Side-chain replacements in a minibinder directed at a DUF6795 protein

The target was a DUF6795 domain-containing protein from Gammaproteobacteria, modelled with this sequence: MVSFFGLKRYDVELSPPVKGRITDNGEPVVGAEVVRELFYAGYDKKNALFDSSTTNDNGEFEFDEKIIKSRAPGDIFGQNSMVFQDIYIEKKTEKLSDEDKYYWLWCTRKSWPSEDQLNKLMLHLEADLQNKEIQHEVDLSKNGGRSDQPIISLCYFKDESIKSYYKSKVVENYNELK

Its site consisted mainly of strands and adjoining loops, where aromatic and aliphatic side chains lay among acidic and basic ones. No binding measurements entered this work; structures and outcomes alike were computed.

The starting design was a helical minibinder of 76 residues: VELDEEVARAAVERFLEQIGADLGSQPDELVQEFRDRFAEAILEQEADPDDDELVGRAYRYALLRHQRAVKVRLRQ

The predicted pose of the binder on its target:
């Protein structure tokens, strides 16, 4: 018989609720499979968790929050506790590299789960498939995080804490990208 | 200076040395794959190889792109 008394498990948020909407050249993308891939590099490093959501008649998709139990509470006990969050749509007809096979709606690595600034952005994953892929950098320093938290996404986020870059240039107005 | 693959790769090695990256703890294949992705990111972003902030931004981009393969191998 294995006893667990004396060991504490923590709720680890791998993802908050997610909401988004996909268009292609202004038209809702209907019936597309949006994949959420989550990985916790804490004590239990074995496998990514996957789920999917199918876009509705308005191109909308959503995911519930995903919480697991773990003995590794992340930043409270320090090092190497990472949450990887990938949300994407696979391109069906491309013969490109692995990185080019996806429409990235959200790609980041967090030092700690439950980051409110990022969680708010994840409620608005709105993108057109013709958008340029943006490197967003979010300033998390108010809560002791990094000032340049990277997110790769087709989403055109608007937030005072975000600097957005395309081809090494700050994007001040997404209309500049055509 | 004109940005090409040789210049980008030199910028990769210079940046990794500057930040004190210890790549010897990872398999050689993963290290080379990351170097390739980093150089490719510099080229794709058209980053000035002498601008540490632009190269650093390409580094962060490349690292995110590389993480999926690294996750699988680090489990072993």
């Amino acid at each position: 018989m294995v006893s667990f008394f004396g060991l504490k498990r923590y709720d680890v948020e791998l993802s908050p609720p997610v909401k988004g909407r996909i268009t292609d050249n202004g038209e809702p993308v209907v019936g597309a499979e949006v994949v959420r891939e989550l990985f916790y590099a804490g004590y239990d490093k074995k496998n990514a968790l996957f789920d999917s959501s199918t876009t509705n008649d308005n191109g909308e998709f959503e995911f519930d929050e995903k919480i697991i139990k773990s003995r590794a509470p992340g930043d409270i006990f320090g090092q190497n506790s990472m949450v990887f969050q990938d949300i994407y749509i696979e391109k069906k007809t491309e013969k490109l590299s692995d990185e080019d096979k996806y429409y990235w709606l959200w790609c980041t690595r967090k030092s700690w789960p439950s980051e409110d600034q990022l969680n708010k952005l994840m409620l608005h994953l709105e993108a057109d498939l013709q958008n340029k892929e943006i490197q967003h950098e979010v300033d998390l320093s108010k809560n002791g995080g990094r000032s340049d938290q990277p997110i790769i996404s087709l989403c055109y986020f608007k937030d005072e804490s975000i600097k957005s870059y395309y081809k090494s240039k700050v994007v001040e107005n997404y209309n500049e990208l055509k | 200076v004109e940005l090409d693959e040789e210049v980008a790769r030199a910028a990769v090695e210079r940046f990794l040395e500057q930040i004190g990256a210890d790549l010897g703890s990872q398999p050689d294949e993963l290290v080379q794959e990351f170097r390739d992705r980093f150089a490719e990111a510099i080229l794709e972003q058209e980053a000035d190889p002498d601008d540490d902030e632009l190269v650093g931004r390409a580094y962060r981009y490349a690292l995110l792109r590389h993480q999926r393969a690294v996750k699988v191998r680090l489990r072993q």

The binder's third helix made most of the contacts, assisted by its second helix and the following loop. Each variant was built on the best design so far, termed the working design, and compared with it. All replacements were in the binder.

The first variant combined Leu54→Val, Arg57→Tyr and Tyr61→Gln, and was predicted to lose heavily on binding. Leu54 had rested against target Ser168, Arg57 had formed a salt bridge with target Glu137, and Tyr61 had hydrogen-bonded to target Glu133. The variant could not be placed reliably, so the lost charge pair was only one possible cause.

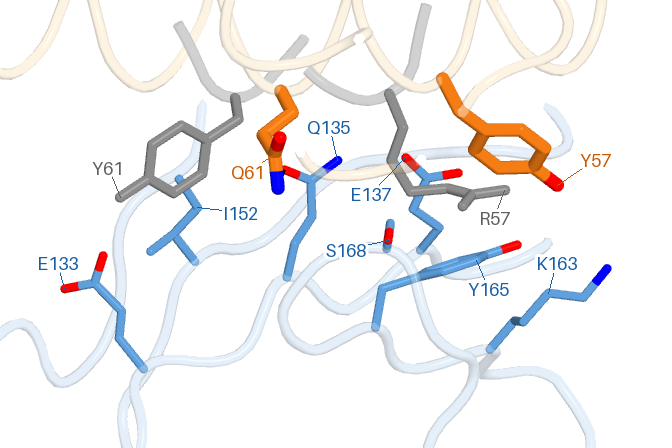
Arg57→Tyr and Tyr61→Gln near target Glu133, Gln135 and Glu137, with old side chains gray, new ones orange and target residues blue. Only one of the repeated predictions is pictured each time, with dashes for its possible hydrogen bonds; the text goes by what most predictions agree on, which may be fewer bonds.

For modelled binding, Leu63→Phe, Leu64→Lys and Lys71→Met were together severely detrimental. Leu63 had only grazed target Arg109, and Lys71 had lain against target Phe39 and Phe84, while Leu64 had nestled among target Cys107, Thr108, Arg109, Pro150 and Ile152. A charge plausibly suited that largely nonpolar patch poorly, although no dependable complex emerged.

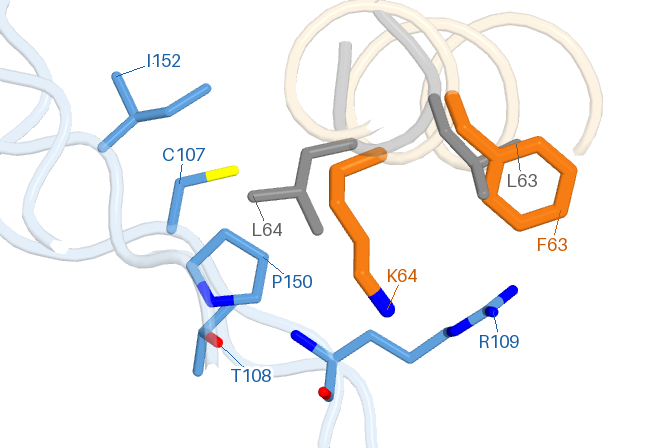
Leu64→Lys and Leu63→Phe, laid onto the earlier pose, near target Arg109, Pro150 and Ile152.

With Leu54→Phe and Arg65→Tyr, computed binding came out weaker. Tyrosine kept arginine's contact with target Ile152, but exchanged the salt bridge to target Glu133 for a hydrogen bond and lost the bond to the backbone of target Glu99. Phe54, despite its size, only brushed target Ser168.

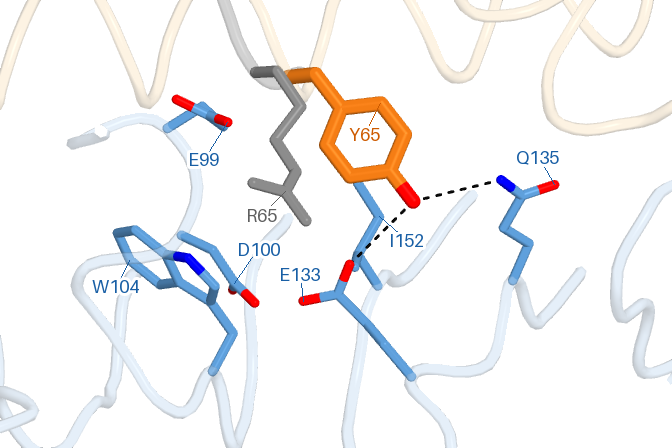
Arg65→Tyr near target Glu99, Glu133 and Ile152.

The predicted effect of Arg57→Ser with Arg65→Val was reduced engagement of the target. Ser57 hydrogen-bonded to target Gln135, but the salt bridges to target Glu137 and Glu133 disappeared, and Val65 scarcely reached the surface. Short neutral side chains seemed poor substitutes beside these acids.

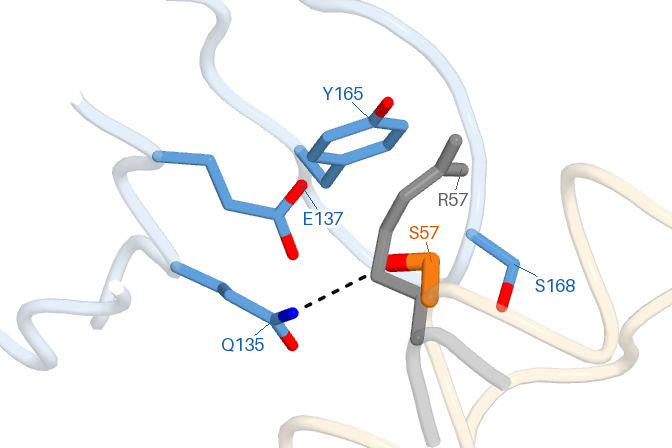
Arg57→Ser near target Gln135, Glu137 and Tyr165.

Leu64→Arg alone greatly weakened predicted binding. No trustworthy arrangement was found, but the result isolated the importance of this position. Arginine presumably brought excess length and charge to the patch around target Pro150 and Ile152, next to the already positive target Arg109.

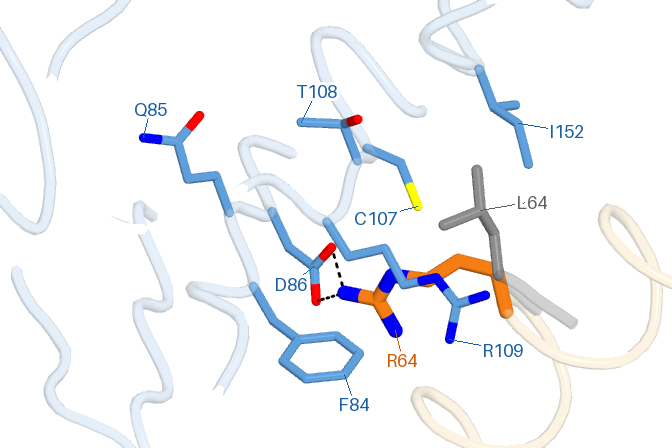
Leu64→Arg near target Cys107, Thr108, Arg109 and Ile152.

Against the working design, Arg37→Asp was predicted to tie. The salt bridge to target Glu99 vanished and aspartate found no lasting partner, suggesting that this pair contributed little overall. The replacement was not retained.

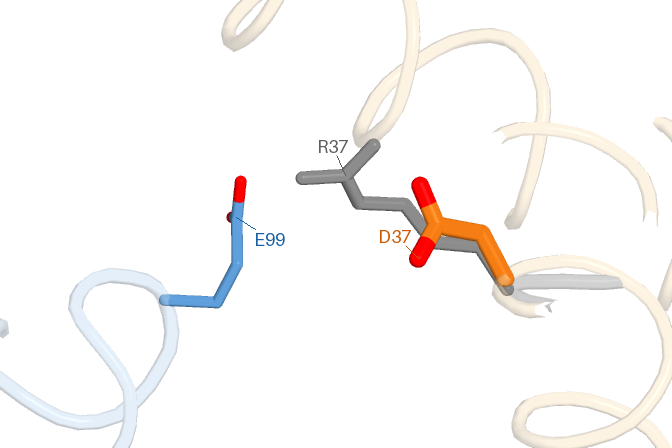
Arg37→Asp near target Glu99.

The combination of Arg37→Ser, Gln45→Leu and Arg75→Glu was detrimental to computed binding. Glu75 paired with target Arg109, where arginine had lain against target Lys46, but Ser37 gave up the bridge to target Glu99. Leu45, lacking a side-chain amide, lost the hydrogen bond to target Gln135, along with packing against target Lys167. The new charge pair apparently did not compensate.

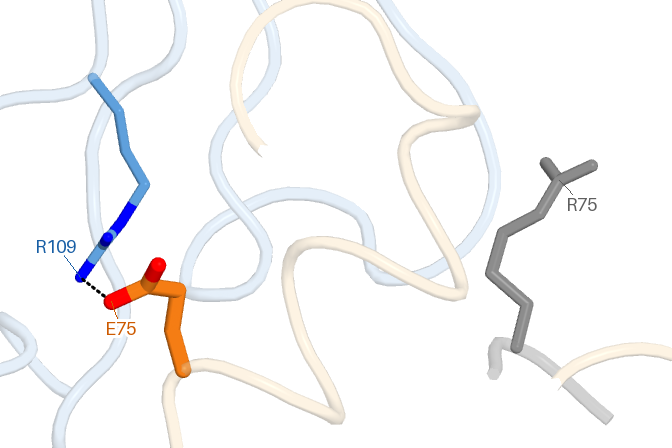
Arg75→Glu near target Arg109, with the old binder laid onto the new pose.

With Arg60→Leu and Arg75→Glu, expected binding was about equal to that of the working design. Leu60 preserved contact with target Pro150 but surrendered salt bridges to target Glu137 and Asp148, a cost perhaps offset by relief of repulsion from target Arg146. Glu75 had no stable partner here. Neither replacement was kept.

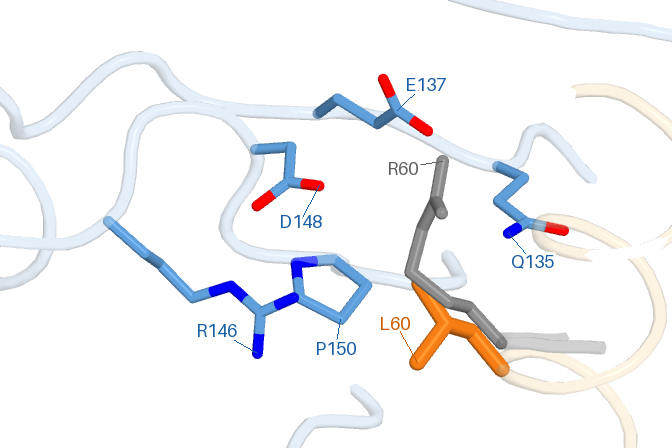
Arg60→Leu near target Glu137, Arg146, Asp148 and Pro150.

Glu46→Ile with Arg65→His sharply reduced modelled engagement. The original residues had formed salt bridges with target Lys167 and Glu133, respectively, which isoleucine and a mostly neutral histidine would be unlikely to reproduce. The variant's position remained uncertain.

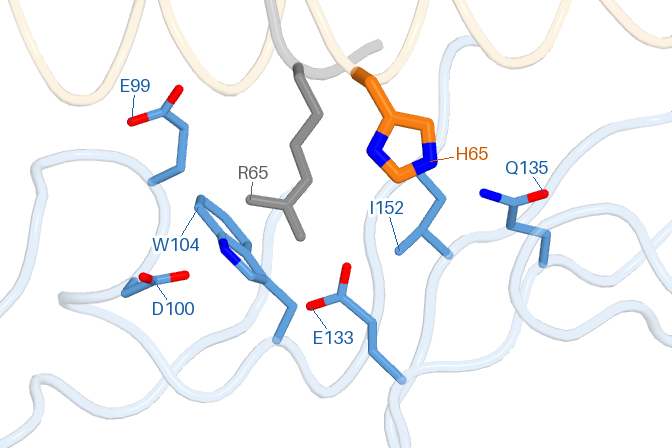
Arg65→His near target Glu99, Glu133 and Ile152.

Tyr61→Val, Arg65→Ala and Arg68→Lys together weakened predicted binding severely. Tyr61 and Arg65 had both engaged target Glu133 and Ile152, while Arg68 had paired with target Glu37 beside target Tyr88 and Trp104. Shortening side chains on successive helical turns probably stripped much of the binding face, and no reliable complex was obtained.

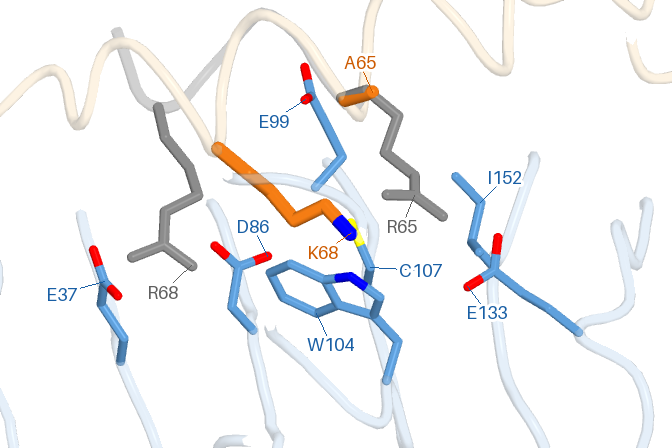
Arg68→Lys and Arg65→Ala, laid onto the earlier pose, near target Glu37, Trp104 and Glu133.

Against the working design, still the starting sequence, Arg37→Phe was predicted to win on binding and was carried forward. Phenylalanine only skimmed target Glu99, so its own contacts did not explain the gain. That acid instead paired with binder Arg65 and Arg68, while the bonds from binder Glu46 to target Lys167 and binder Tyr61 to target Glu133 lapsed. The benefit may have come from this rearrangement, since removing arginine in favor of aspartate had not helped.

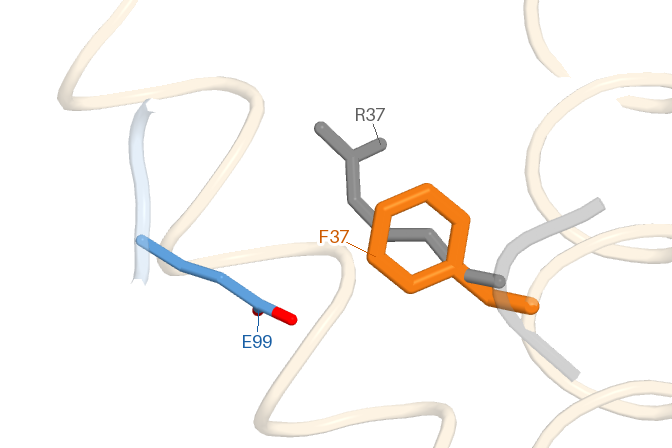
Arg37→Phe near target Glu99.

In this new background, Arg65→Tyr with Arg73→Glu was highly detrimental to expected binding. Arg73 had made no persistent contact, whereas Arg65 had paired with target Glu99. Losing that pair, or adding negative charge toward an acidic site, could have contributed, but the variant could not be positioned with confidence.

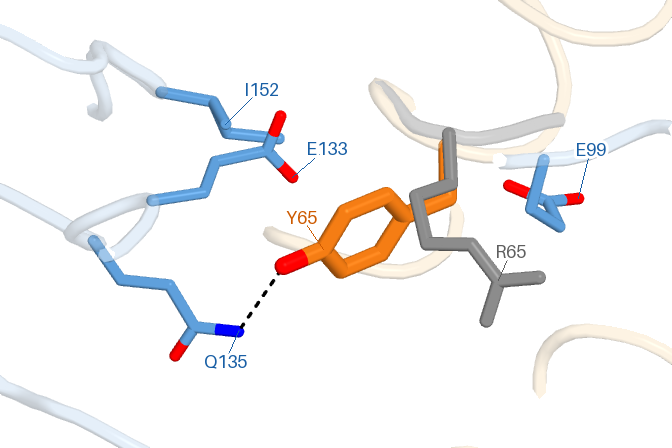
Arg65→Tyr near target Glu99, Glu133 and Gln135.

With Arg57→Phe and Arg68→Tyr, modelled binding came out weaker. Phe57 lay against target Gln135, Tyr165 and Ser168 without arginine's hydrogen bonds. Tyr68 met target Asp86 and Trp104 but forfeited salt bridges to target Glu99 and Glu133. Aromatic packing seemingly failed to repay the polar losses.

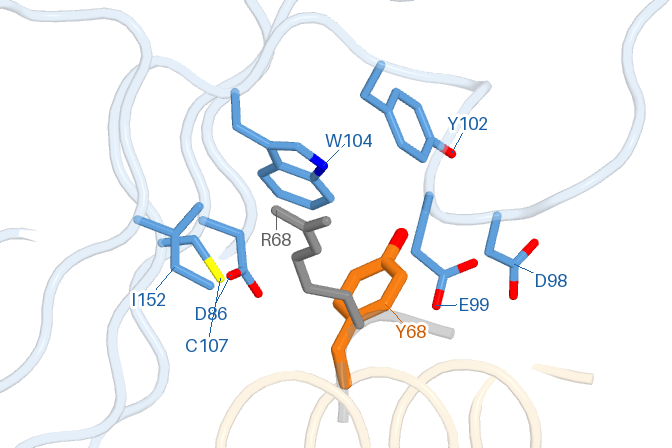
Arg68→Tyr near target Asp86, Glu99 and Trp104.

The computed effect of Arg65→His, Val72→Met and Arg75→Phe was a large reduction in engagement. His65 touched target Ile152 but lost the bridge to target Glu99, and Met72 abandoned valine's seat against target Asp98, Tyr102 and Trp104. Phe75 traded a salt bridge with target Glu37 for contact with target Phe39 and Ala48. Binder Arg68 also lost acidic partners, so the disruption was widespread.

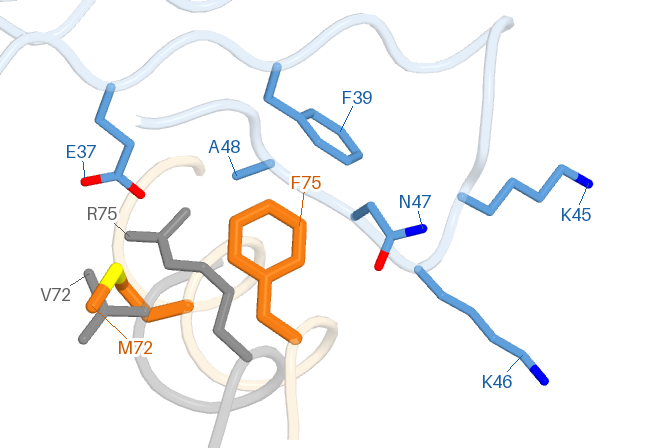
Arg75→Phe and Val72→Met near target Glu37, Phe39 and Ala48, with the old binder laid onto the new pose.

Tyr61→Arg with Gln67→Glu strengthened predicted binding, and both entered the working design. Where tyrosine had rested against target Gln135 and Ile152, Arg61 formed a salt bridge with target Glu133. Glu67 kept glutamine's contact with target Phe84 and formed a salt bridge with target Arg109. Each supplied a complementary charge, though their contributions could not be separated.

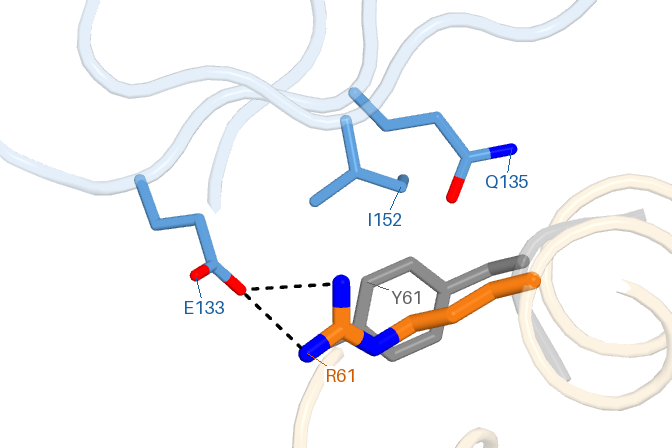
Tyr61→Arg near target Glu133, Gln135 and Ile152.

Against that working design, Arg68→Lys was predicted to lose on binding. Arginine had bridged target Glu37, Asp86 and Asp98 while lying against target Trp104. Lysine stayed by the tryptophan and hydrogen-bonded to target Tyr88, but of those acids retained only Glu37. Since charge was conserved, the broad guanidinium group itself appeared to matter.

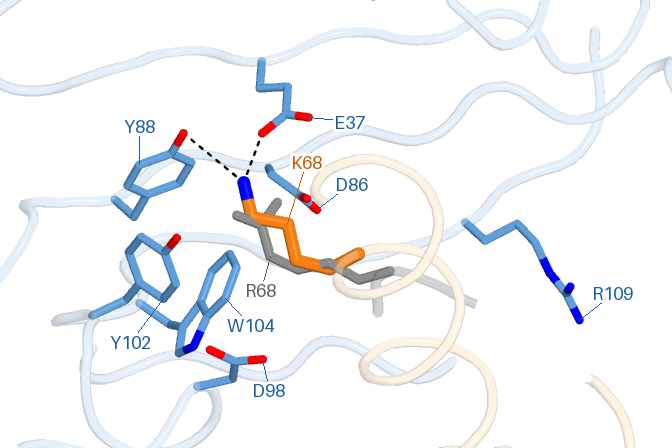
Arg68→Lys near target Glu37, Asp86, Asp98 and Trp104.

For modelled binding, Gln18→Glu, Leu54→Glu and Lys71→Arg were jointly beneficial, and all were kept. Glu54 maintained contact with target Ser168 and added a salt bridge to target Lys169. Arg71 likewise stayed against target Phe39 and Phe84 while reaching target Asp86. Binder position 18 had no lasting contact before or after. Adding charge pairs without sacrificing packing was a plausible explanation, although no replacement was tested alone.

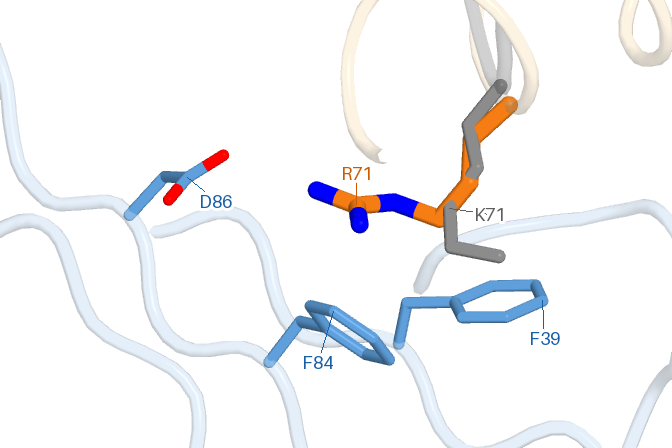
Lys71→Arg near target Phe39, Phe84 and Asp86.

The best design overall thus carried Gln18→Glu, Arg37→Phe, Leu54→Glu, Tyr61→Arg, Gln67→Glu and Lys71→Arg, and was predicted to bind far better than the start. Its sequence was: VELDEEVARAAVERFLEEIGADLGSQPDELVQEFRDFFAEAILEQEADPDDDEEVGRAYRRALLRHERAVRVRLRQ

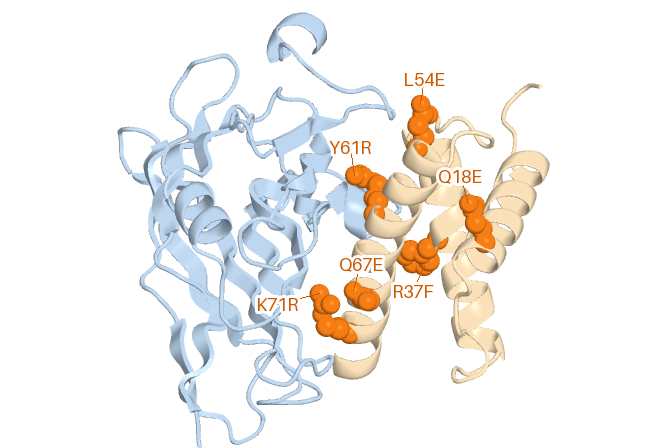
The final complex, with the target pale blue, the binder pale orange and side chains differing from the start as orange spheres.

Taken together, the predictions favored a third helix with a nonpolar center flanked by charges matched to the target. The clearest evidence supported binder Leu64, against the patch around target Pro150, and binder Arg68, among the acids beside target Trp104. Phenylalanine at binder position 37 also helped by itself, apparently indirectly. Combined replacements supported arginine at binder positions 61 and 71, facing target Glu133 and Asp86, and glutamate at 54 and 67, facing target Lys169 and Arg109. Binder residues 44 to 46 held the target loop at Lys167 and Ser168 through backbone hydrogen bonds and a salt bridge.

The predictions also favored keeping binder Arg57 and Arg65, since every variant altering either fared worse, albeit always alongside other changes. They disfavored a positive charge at position 64, lysine at 68, and aromatic or small neutral residues in place of the arginines at 57, 65 and 68. Not every salt bridge was needed, however: those of binder Arg37 and Arg60 could be given up with little predicted cost.